A nanobody against a Lysobacter DUF4019 domain

A helical methionine, long, flexible and nonpolar, marks the site where this nanobody meets a DUF4019 domain-containing protein from Lysobacter. The site extends across helices and loops onto neighbouring strands. Every structure and binding effect described here is calculated, and none is measured.

The target sequence: MPGMNISHDAVPHVAALIRAAFRLLEEIDNGRMLDIWERASESARRMVPPQEVATAIVPFRESQGALVSRDWVGARRDPAEPQYLRLTFQSRFAGWVGEEMVTLEQEADGIWRLAGYGVLPADALDA

The starting nanobody: QVQLQESGGGLVQPGGSLRLSCAASGTNIEYNLMGWYRQAPGKERELVASIFSGGVTRYAESVEGRFTISRDNVKNTLYLQMNSLKPEDTAMYYCRDPVQLSWGQGTQVTVSS

Modelled complex:
Amino acid sequence: MPGMNISHDAVPHVAALIRAAFRLLEEIDNGRMLDIWERASESARRMVPPQEVATAIVPFRESQGALVSRDWVGARRDPAEPQYLRLTFQSRFAGWVGEEMVTLEQEADGIWRLAGYGVLPADALDA
Amino acid sequence: QVQLQESGGGLVQPGGSLRLSCAASGTNIEYNLMGWYRQAPGKERELVASIFSGGVTRYAESVEGRFTISRDNVKNTLYLQMNSLKPEDTAMYYCRDPVQLSWGQGTQVTVSS
């Protein structure tokens, strides 16, 4: 796996979490950010409520145009905060190229929930 | 690689003011969720303020009306203006990019007469 910075024994079931992140990104592509953030982790929803996330993200994603390609390129986990997993994607849309990050949080019930979505445009990676 | 560098802490009398800065690289603070956290001795880190795209802000109840989070997108720098400081505001203050799972090193704020 190119660009990997995790060990096989550091994040059990990472393949299932990568698939879950792809499904979340598909929901974002289809303008359903409100629905997925309503089911985000409690900590994420306390930082920003679902309506505010949707108001920012839905128009942003629509303005980038159709998905051309999206590739998972890495996973990161901090041992000091093992309940979190950040998954990074190289994404190309008709009007945008860059990285997308999906952060998942395992809550006390054992379920991994969306905890963050962020972007870094390709031109910002040169800075 | 995300790097976050806090500055602006110090010793201040009750009722005083400080402005904290967090210089960011490897992340774009304009479109991402950013937060200030603090940790007092013997306590857990707590969210103090957050800012999201479009300038949407949230504050902990204990600081609302006294603290203001803001950003300068040209400098890629996050700020926390702290007014009417109280001894209970004494803590190490951190900026965080919760999507990148990144913390700064922190800057100490001490409110004492």
């Amino acid at each position: 796996m190119p660009g990997m910075n995790i060990s096989h024994d550091a994040v059990p079931h990472v393949a299932a979490l990568i698939r879950a992140a792809f499904r979340l990104l598909e929901e974002i592509d289809n303008g359903r950010m409100l629905d997925i953030w309503e089911r985000a982790s409690e900590s994420a929803r306390r930082m920003v409520p679902p309506q505010e996330v949707a108001t920012a993200i839905v128009p942003f994603r629509e303005s980038q145009g159709a998905l051309v390609s999206r590739d998972w390129v890495g996973a990161r986990r901090d041992p000091a905060e093992p309940q979190y997993l950040r998954l990074t994607f190289q994404s190309r849309f008709a009007g945008w190229v860059g990285e997308e990050m999906v952060t998942l949080e395992q809550e006390a019930d054992g379920i991994w929930r969306l905890a963050g979505y962020g972007v870094l445009p390709a031109d910002a990676l040169d800075a | 690689q995300v790097q976050l560098q806090e500055s602006g802490g110090g010793l201040v009398q009750p009722g005083g003011s400080l402005r904290l800065s967090c210089a960011a690289s490897g992340t774009n603070i304009e479109y991402n969720l950013m937060g200030w956290y603090r940790q007092a001795p013997g306590k857990e880190r707590e969210l103090v303020a957050s800012i999201f795209s479009g300038g949407v802000t949230r504050y902990a109840e204990s600081v609302e009306g006294r603290f203001t989070i803001s950003r300068d997108n040209v400098k890629n720098t996050l700020y926390l203006q702290m007014n009417s400081l109280k001894p209970e505001d004494t803590a190490m203050y951190y900026c965080r990019d919760p999507v990148q799972l990144s913390w700064g090193q922190g800057t100490q704020v001490t409110v004492s007469s």

Numbering runs sequentially along each chain, without an antibody scheme. At the outset, the binder's Leu33, Leu47 and Pro98 surround that methionine, Met47. Its CDR2 lies along the target's helical region, while CDR3 reaches the strands. Each mutant is compared with the incumbent, the best design so far.

Tyr31Phe, in CDR1, is predicted to boost binding. The tyrosine has no stable partner, whereas phenylalanine rests against the target's Ile57, Phe60 and Val119. Without its hydroxyl, the ring probably settles more easily among these nonpolar side chains. The binder's Arg58 loses a hydrogen bond to the backbone of target Arg46, yet the mutant becomes the incumbent.

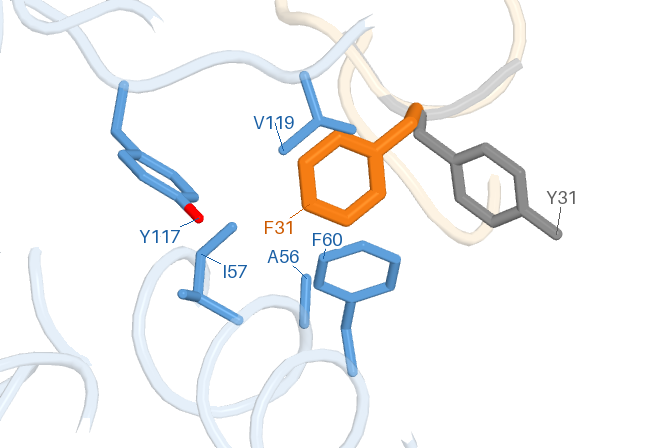
Tyr31Phe, with the old side chain in gray, the new in orange, and target residues including Ile57, Phe60 and Val119 in blue. In every panel, a dashed line is a polar contact in that particular model; the text goes by what most predictions agree on, which may be fewer bonds.

Val56Phe, in CDR2, comes out ahead in the prediction. Valine touches only the target's Glu52, but the ring also reaches Val48 and Pro49, plausibly burying more nonpolar surface. The binder's Arg58 regains its hydrogen bond, while its Ser50 loses one to the backbone of target Met47. The mutation is carried forward alongside Phe31.

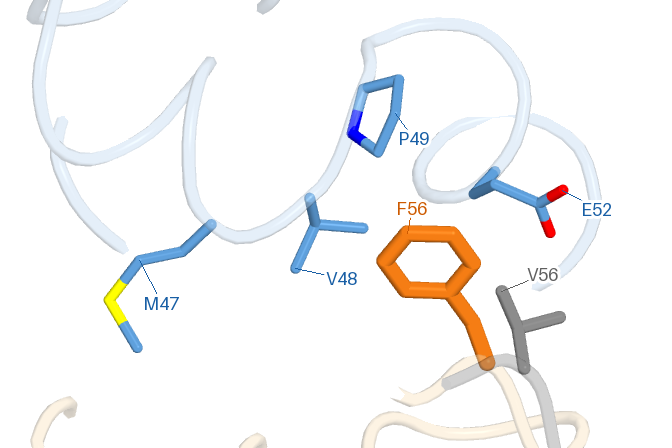
Val56Phe beside target Met47, Val48, Pro49 and Glu52.

Phe56Lys makes the nanobody far less likely to bind, by the model. Lysine might seem a natural partner for the target's Glu52, but no reliable pose emerges. A flexible, charged chain is presumably a poor substitute for a ring lying on Val48 and Pro49.

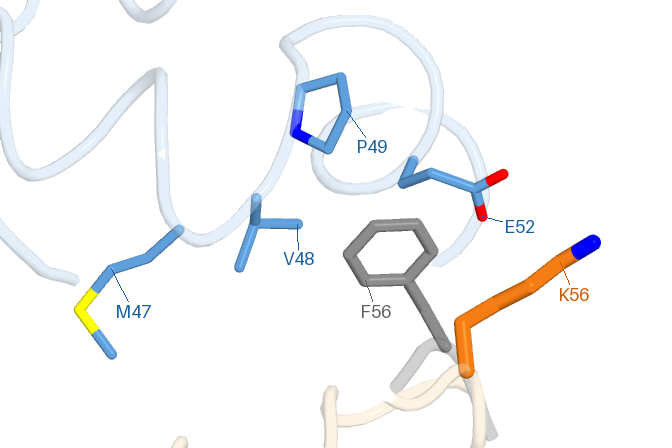
Phe56Lys, overlaid on the earlier design's pose, near target Val48, Pro49 and Glu52.

Ser53Phe, also in CDR2, underperforms in silico. Serine only grazes the target's Ala56, and phenylalanine engages both Ala56 and Phe60. However, the binder's Phe31 comes away from target Tyr117 and Gly118, and its Phe56 from Val48. The added ring seems to disturb better contacts than it makes, and Ser53 stays.

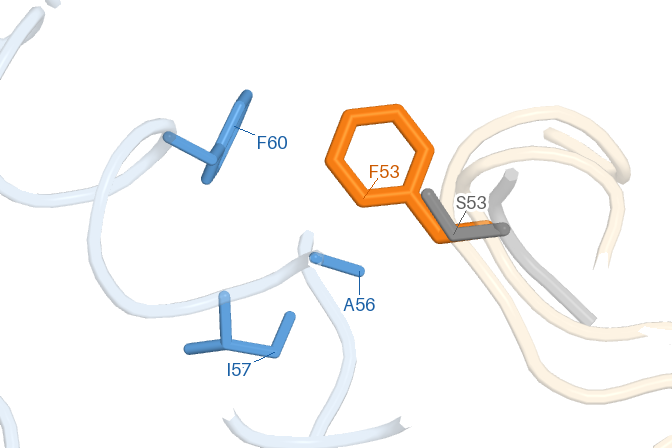
Ser53Phe beside target Ala56, Ile57 and Phe60.

With Phe52Val in CDR2, predicted binding diminishes sharply. The ring spans the target's Val48, Val53, Ala56 and Ile57, of which valine retains only Ala56. The binder's Phe31 also slips off target Tyr117, Gly118 and Val119. This suggests that Phe52 both covers the helical surface and helps position CDR1.

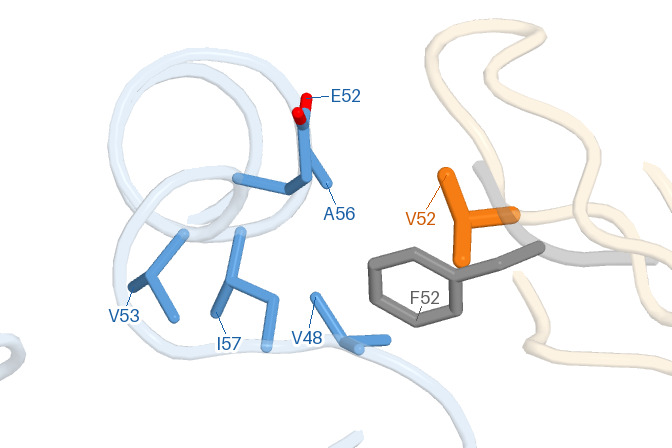
Phe52Val among target Val48, Val53, Ala56 and Ile57.

Leu33Phe, in CDR1, falls far behind in the prediction. Either side chain contacts the target's Met47 and Val48, so the extra bulk finds no new partner. Meanwhile the binder's Phe31 loses target Tyr117 and Gly118, and its Gln100 loses Met101. Crowding is a possible cause, though the contacts hardly explain so large a drop.

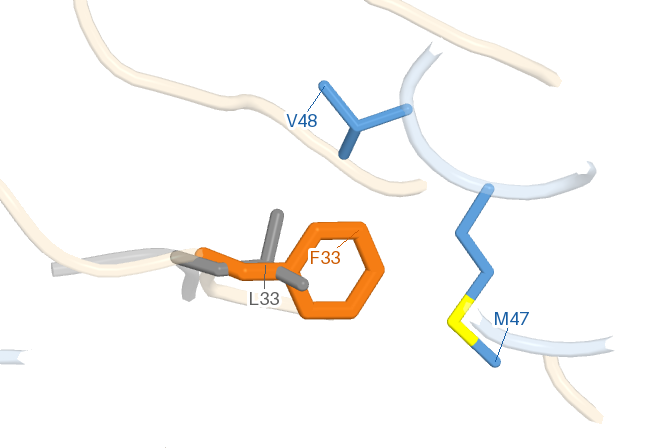
Leu33Phe against target Met47 and Val48.

Val99Glu, in CDR3, underperforms badly in silico. Valine lies against the target's Gly116 and Tyr117 while its backbone forms a hydrogen bond with Thr103. With glutamate, the model cannot place the nanobody with confidence, perhaps because a carboxylate is costly to bury against these strands.

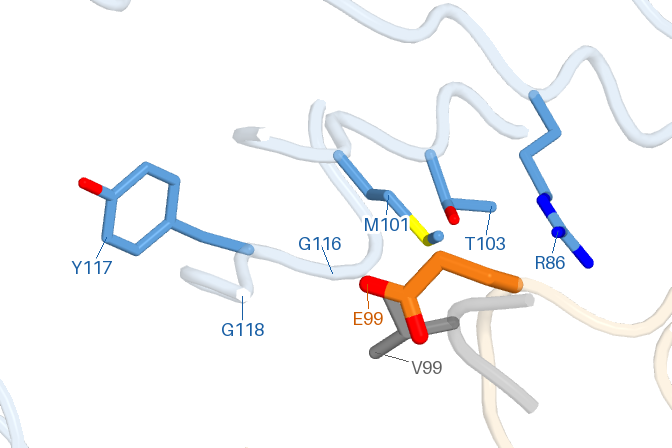
Val99Glu near target Thr103, Gly116 and Tyr117.

Phe31Tyr, which restores the starting residue, is predicted to diminish binding. Tyrosine keeps the target's Phe60 and Val119 and reaches Pro121, but gives up Ile57, Tyr117 and Gly118. The hydroxyl appears to shift the ring out of its nonpolar seat, in agreement with the earlier comparison of these residues.

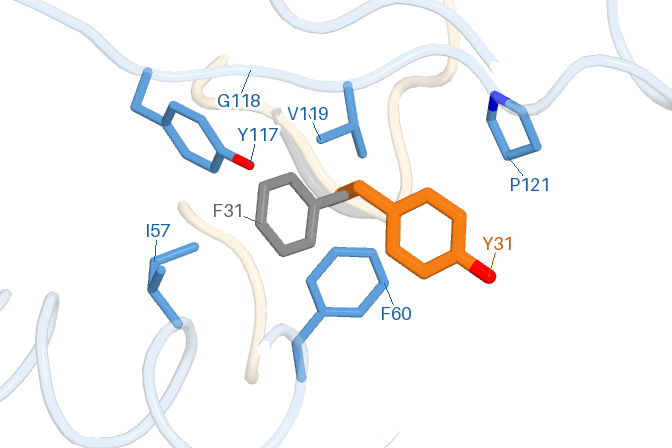
Phe31Tyr among target Ile57, Phe60, Tyr117, Gly118, Val119 and Pro121.

The Phe56Ile mutant is much less likely to bind, by the model. Isoleucine touches the target's Glu52 but misses Val48 and Pro49, and contacts gained elsewhere, including the hydrogen bond from the binder's Ser50, do not compensate. Hydrophobicity alone seems insufficient here without the reach and flat face of a ring.

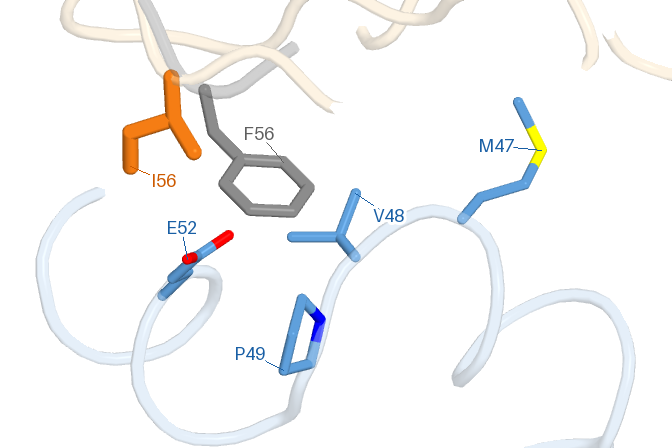
Phe56Ile beside target Val48, Pro49 and Glu52.

Thr27Met, in CDR1, comes out far behind in the prediction. Threonine merely brushes the target's Leu120, and the methionine mutant has no dependable pose. So marginal a contact does not explain the result. An effect on the loop's own shape is conceivable.

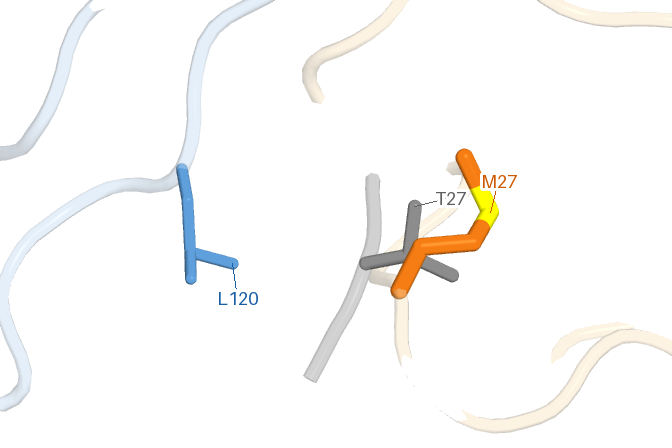
Thr27Met near target Leu120.

Leu101Ile, in CDR3, is predicted to diminish binding greatly. Leucine nestles against the target's Tyr84, Leu85 and Arg86, with a backbone hydrogen bond to Arg76, whereas its isomer yields no trustworthy complex. Isoleucine branches closer to the backbone, which may spoil the fit or alter the loop.

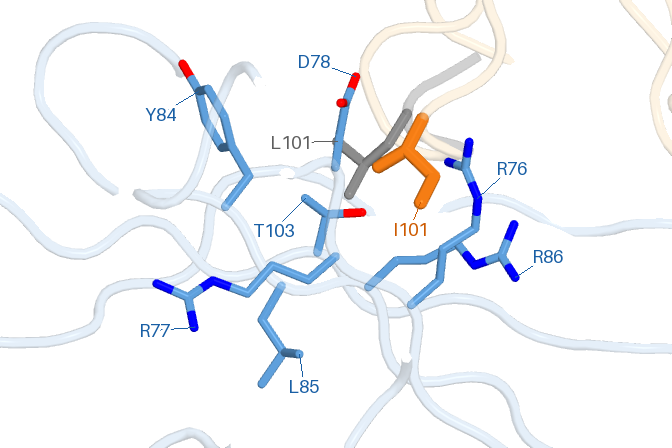
Leu101Ile, overlaid on the earlier design's pose, near target Arg76, Tyr84, Leu85 and Arg86.

Val99Thr leaves the nanobody far less likely to bind, by the model. Threonine has nearly the shape of valine, with a hydroxyl replacing a methyl, yet its placement on the target is unresolved. Taken with the glutamate mutant, this suggests that the spot beside target Gly116 and Tyr117 tolerates polar groups poorly.

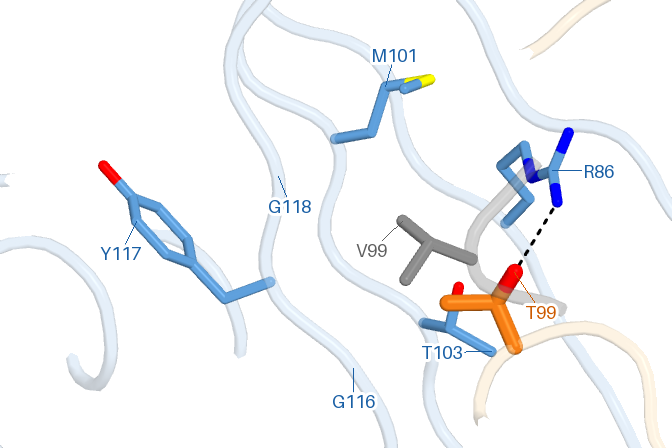
Val99Thr near target Thr103, Gly116 and Tyr117.

Pro98Phe, in CDR3, outperforms the incumbent in silico. Proline by now only skims the target's Thr103, whereas phenylalanine lies against Met47, and aromatic rings often pair well with methionine. The binder's Val99 trades target Gly116 for Met101 and Gly118, and its Asn32 loses a hydrogen bond to Val119. The gain may reflect the new ring, a freer backbone or both. Phe98 joins Phe31 and Phe56 in the incumbent.

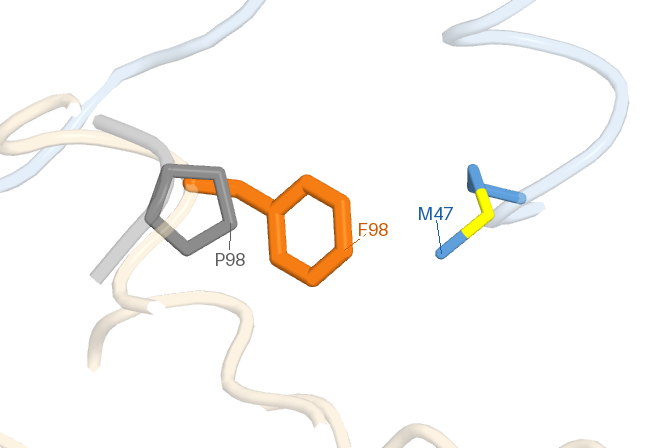
Pro98Phe beside target Met47.

For Arg96Ile, in CDR3, the prediction is a steep loss of binding. Arginine forms a salt bridge with Glu81 in a target loop. Isoleucine has neither the charge nor the length for this, and the model finds no convincing arrangement of the two proteins.

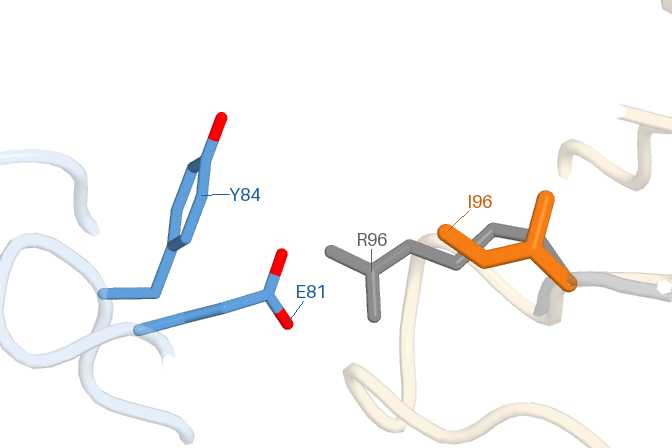
Arg96Ile, overlaid on the earlier design's pose, near target Glu81 and Tyr84.

Phe56Val, another return to a starting residue, comes out behind in the prediction. Contact again shrinks to the target's Glu52, and the binder's Arg58 leaves Met47. The ring's advantage thus persists with Phe98 present, probably through its coverage of target Val48 and Pro49.

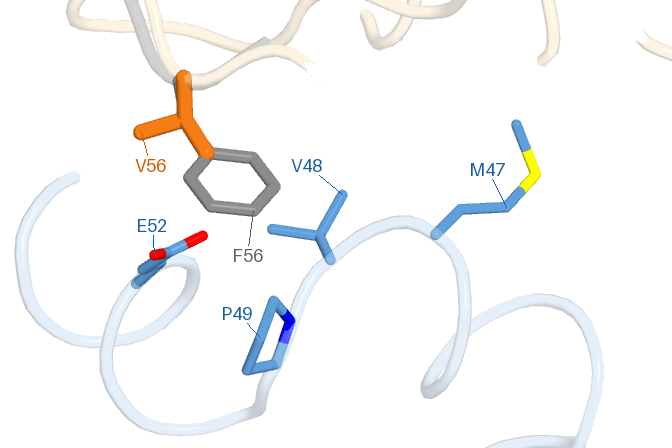
Phe56Val beside target Met47, Val48, Pro49 and Glu52.

Arg96Val underperforms by a wide margin in silico. Like isoleucine, valine cannot pair with the target's Glu81, and the pose is again uncertain. The two results point to the salt bridge as an anchor, although both mutations also put a branched, nonpolar residue into the loop.

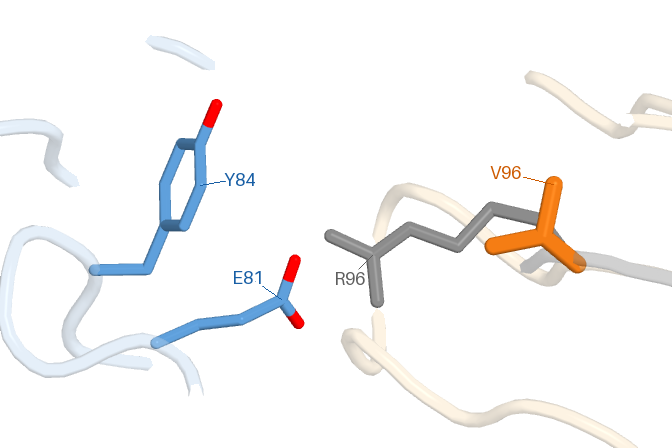
Arg96Val, overlaid on the earlier design's pose, near target Glu81 and Tyr84.

Arg58His, in CDR2, leaves predicted binding essentially unchanged. Histidine keeps the contact with the target's Met47 but drops the hydrogen bond to the backbone of Arg46. That bond apparently contributes little, and the incumbent retains Arg58.

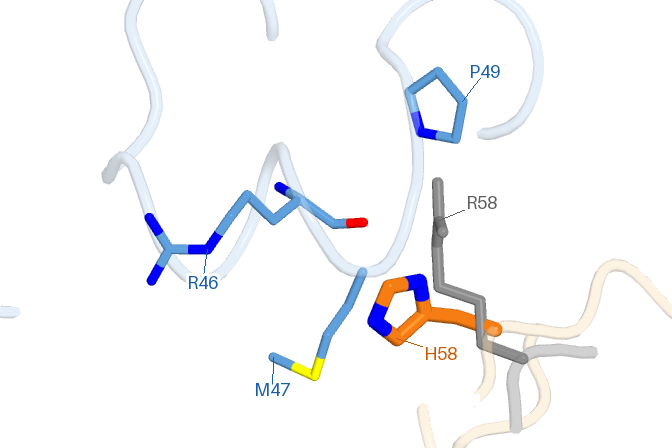
Arg58His beside target Arg46, Met47 and Pro49.

The best design overall carries Tyr31Phe, Val56Phe and Pro98Phe. It is far more likely to bind than the starting nanobody, by the model, and its interface is predicted with confidence.

Its sequence: QVQLQESGGGLVQPGGSLRLSCAASGTNIEFNLMGWYRQAPGKERELVASIFSGGFTRYAESVEGRFTISRDNVKNTLYLQMNSLKPEDTAMYYCRDFVQLSWGQGTQVTVSS

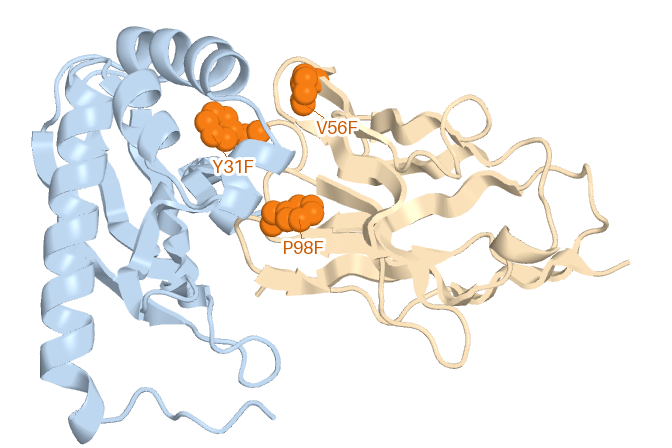
The final complex, with the target in pale blue, the binder in pale orange, and side chains that differ from the start as orange spheres.

For this target, the predictions favor phenylalanine at selected nonpolar surfaces. The binder's Phe31 bridges the helical Ile57 and Phe60 and the strand from Tyr117 to Val119. Its Phe52 covers target Val48, Val53 and Ala56, its Phe56 covers Val48, Pro49 and Glu52, and its Phe98 joins Leu33 and Leu47 around target Met47. Along the strands, the model prefers a small nonpolar valine at binder position 99 and leucine at 101, with arginine at 96 to meet target Glu81. Position 58 accepts arginine or histidine.

The predictions argue against a hydroxyl on the binder's ring at 31, valine at 52, aliphatic or positively charged replacements at 56, polar groups at 99, isoleucine at 101 and loss of the charge at 96. They also disfavor phenylalanine at 33 or 53 and methionine at 27. Added bulk appears to help where it reaches nonpolar surface while leaving the neighbouring rings in place.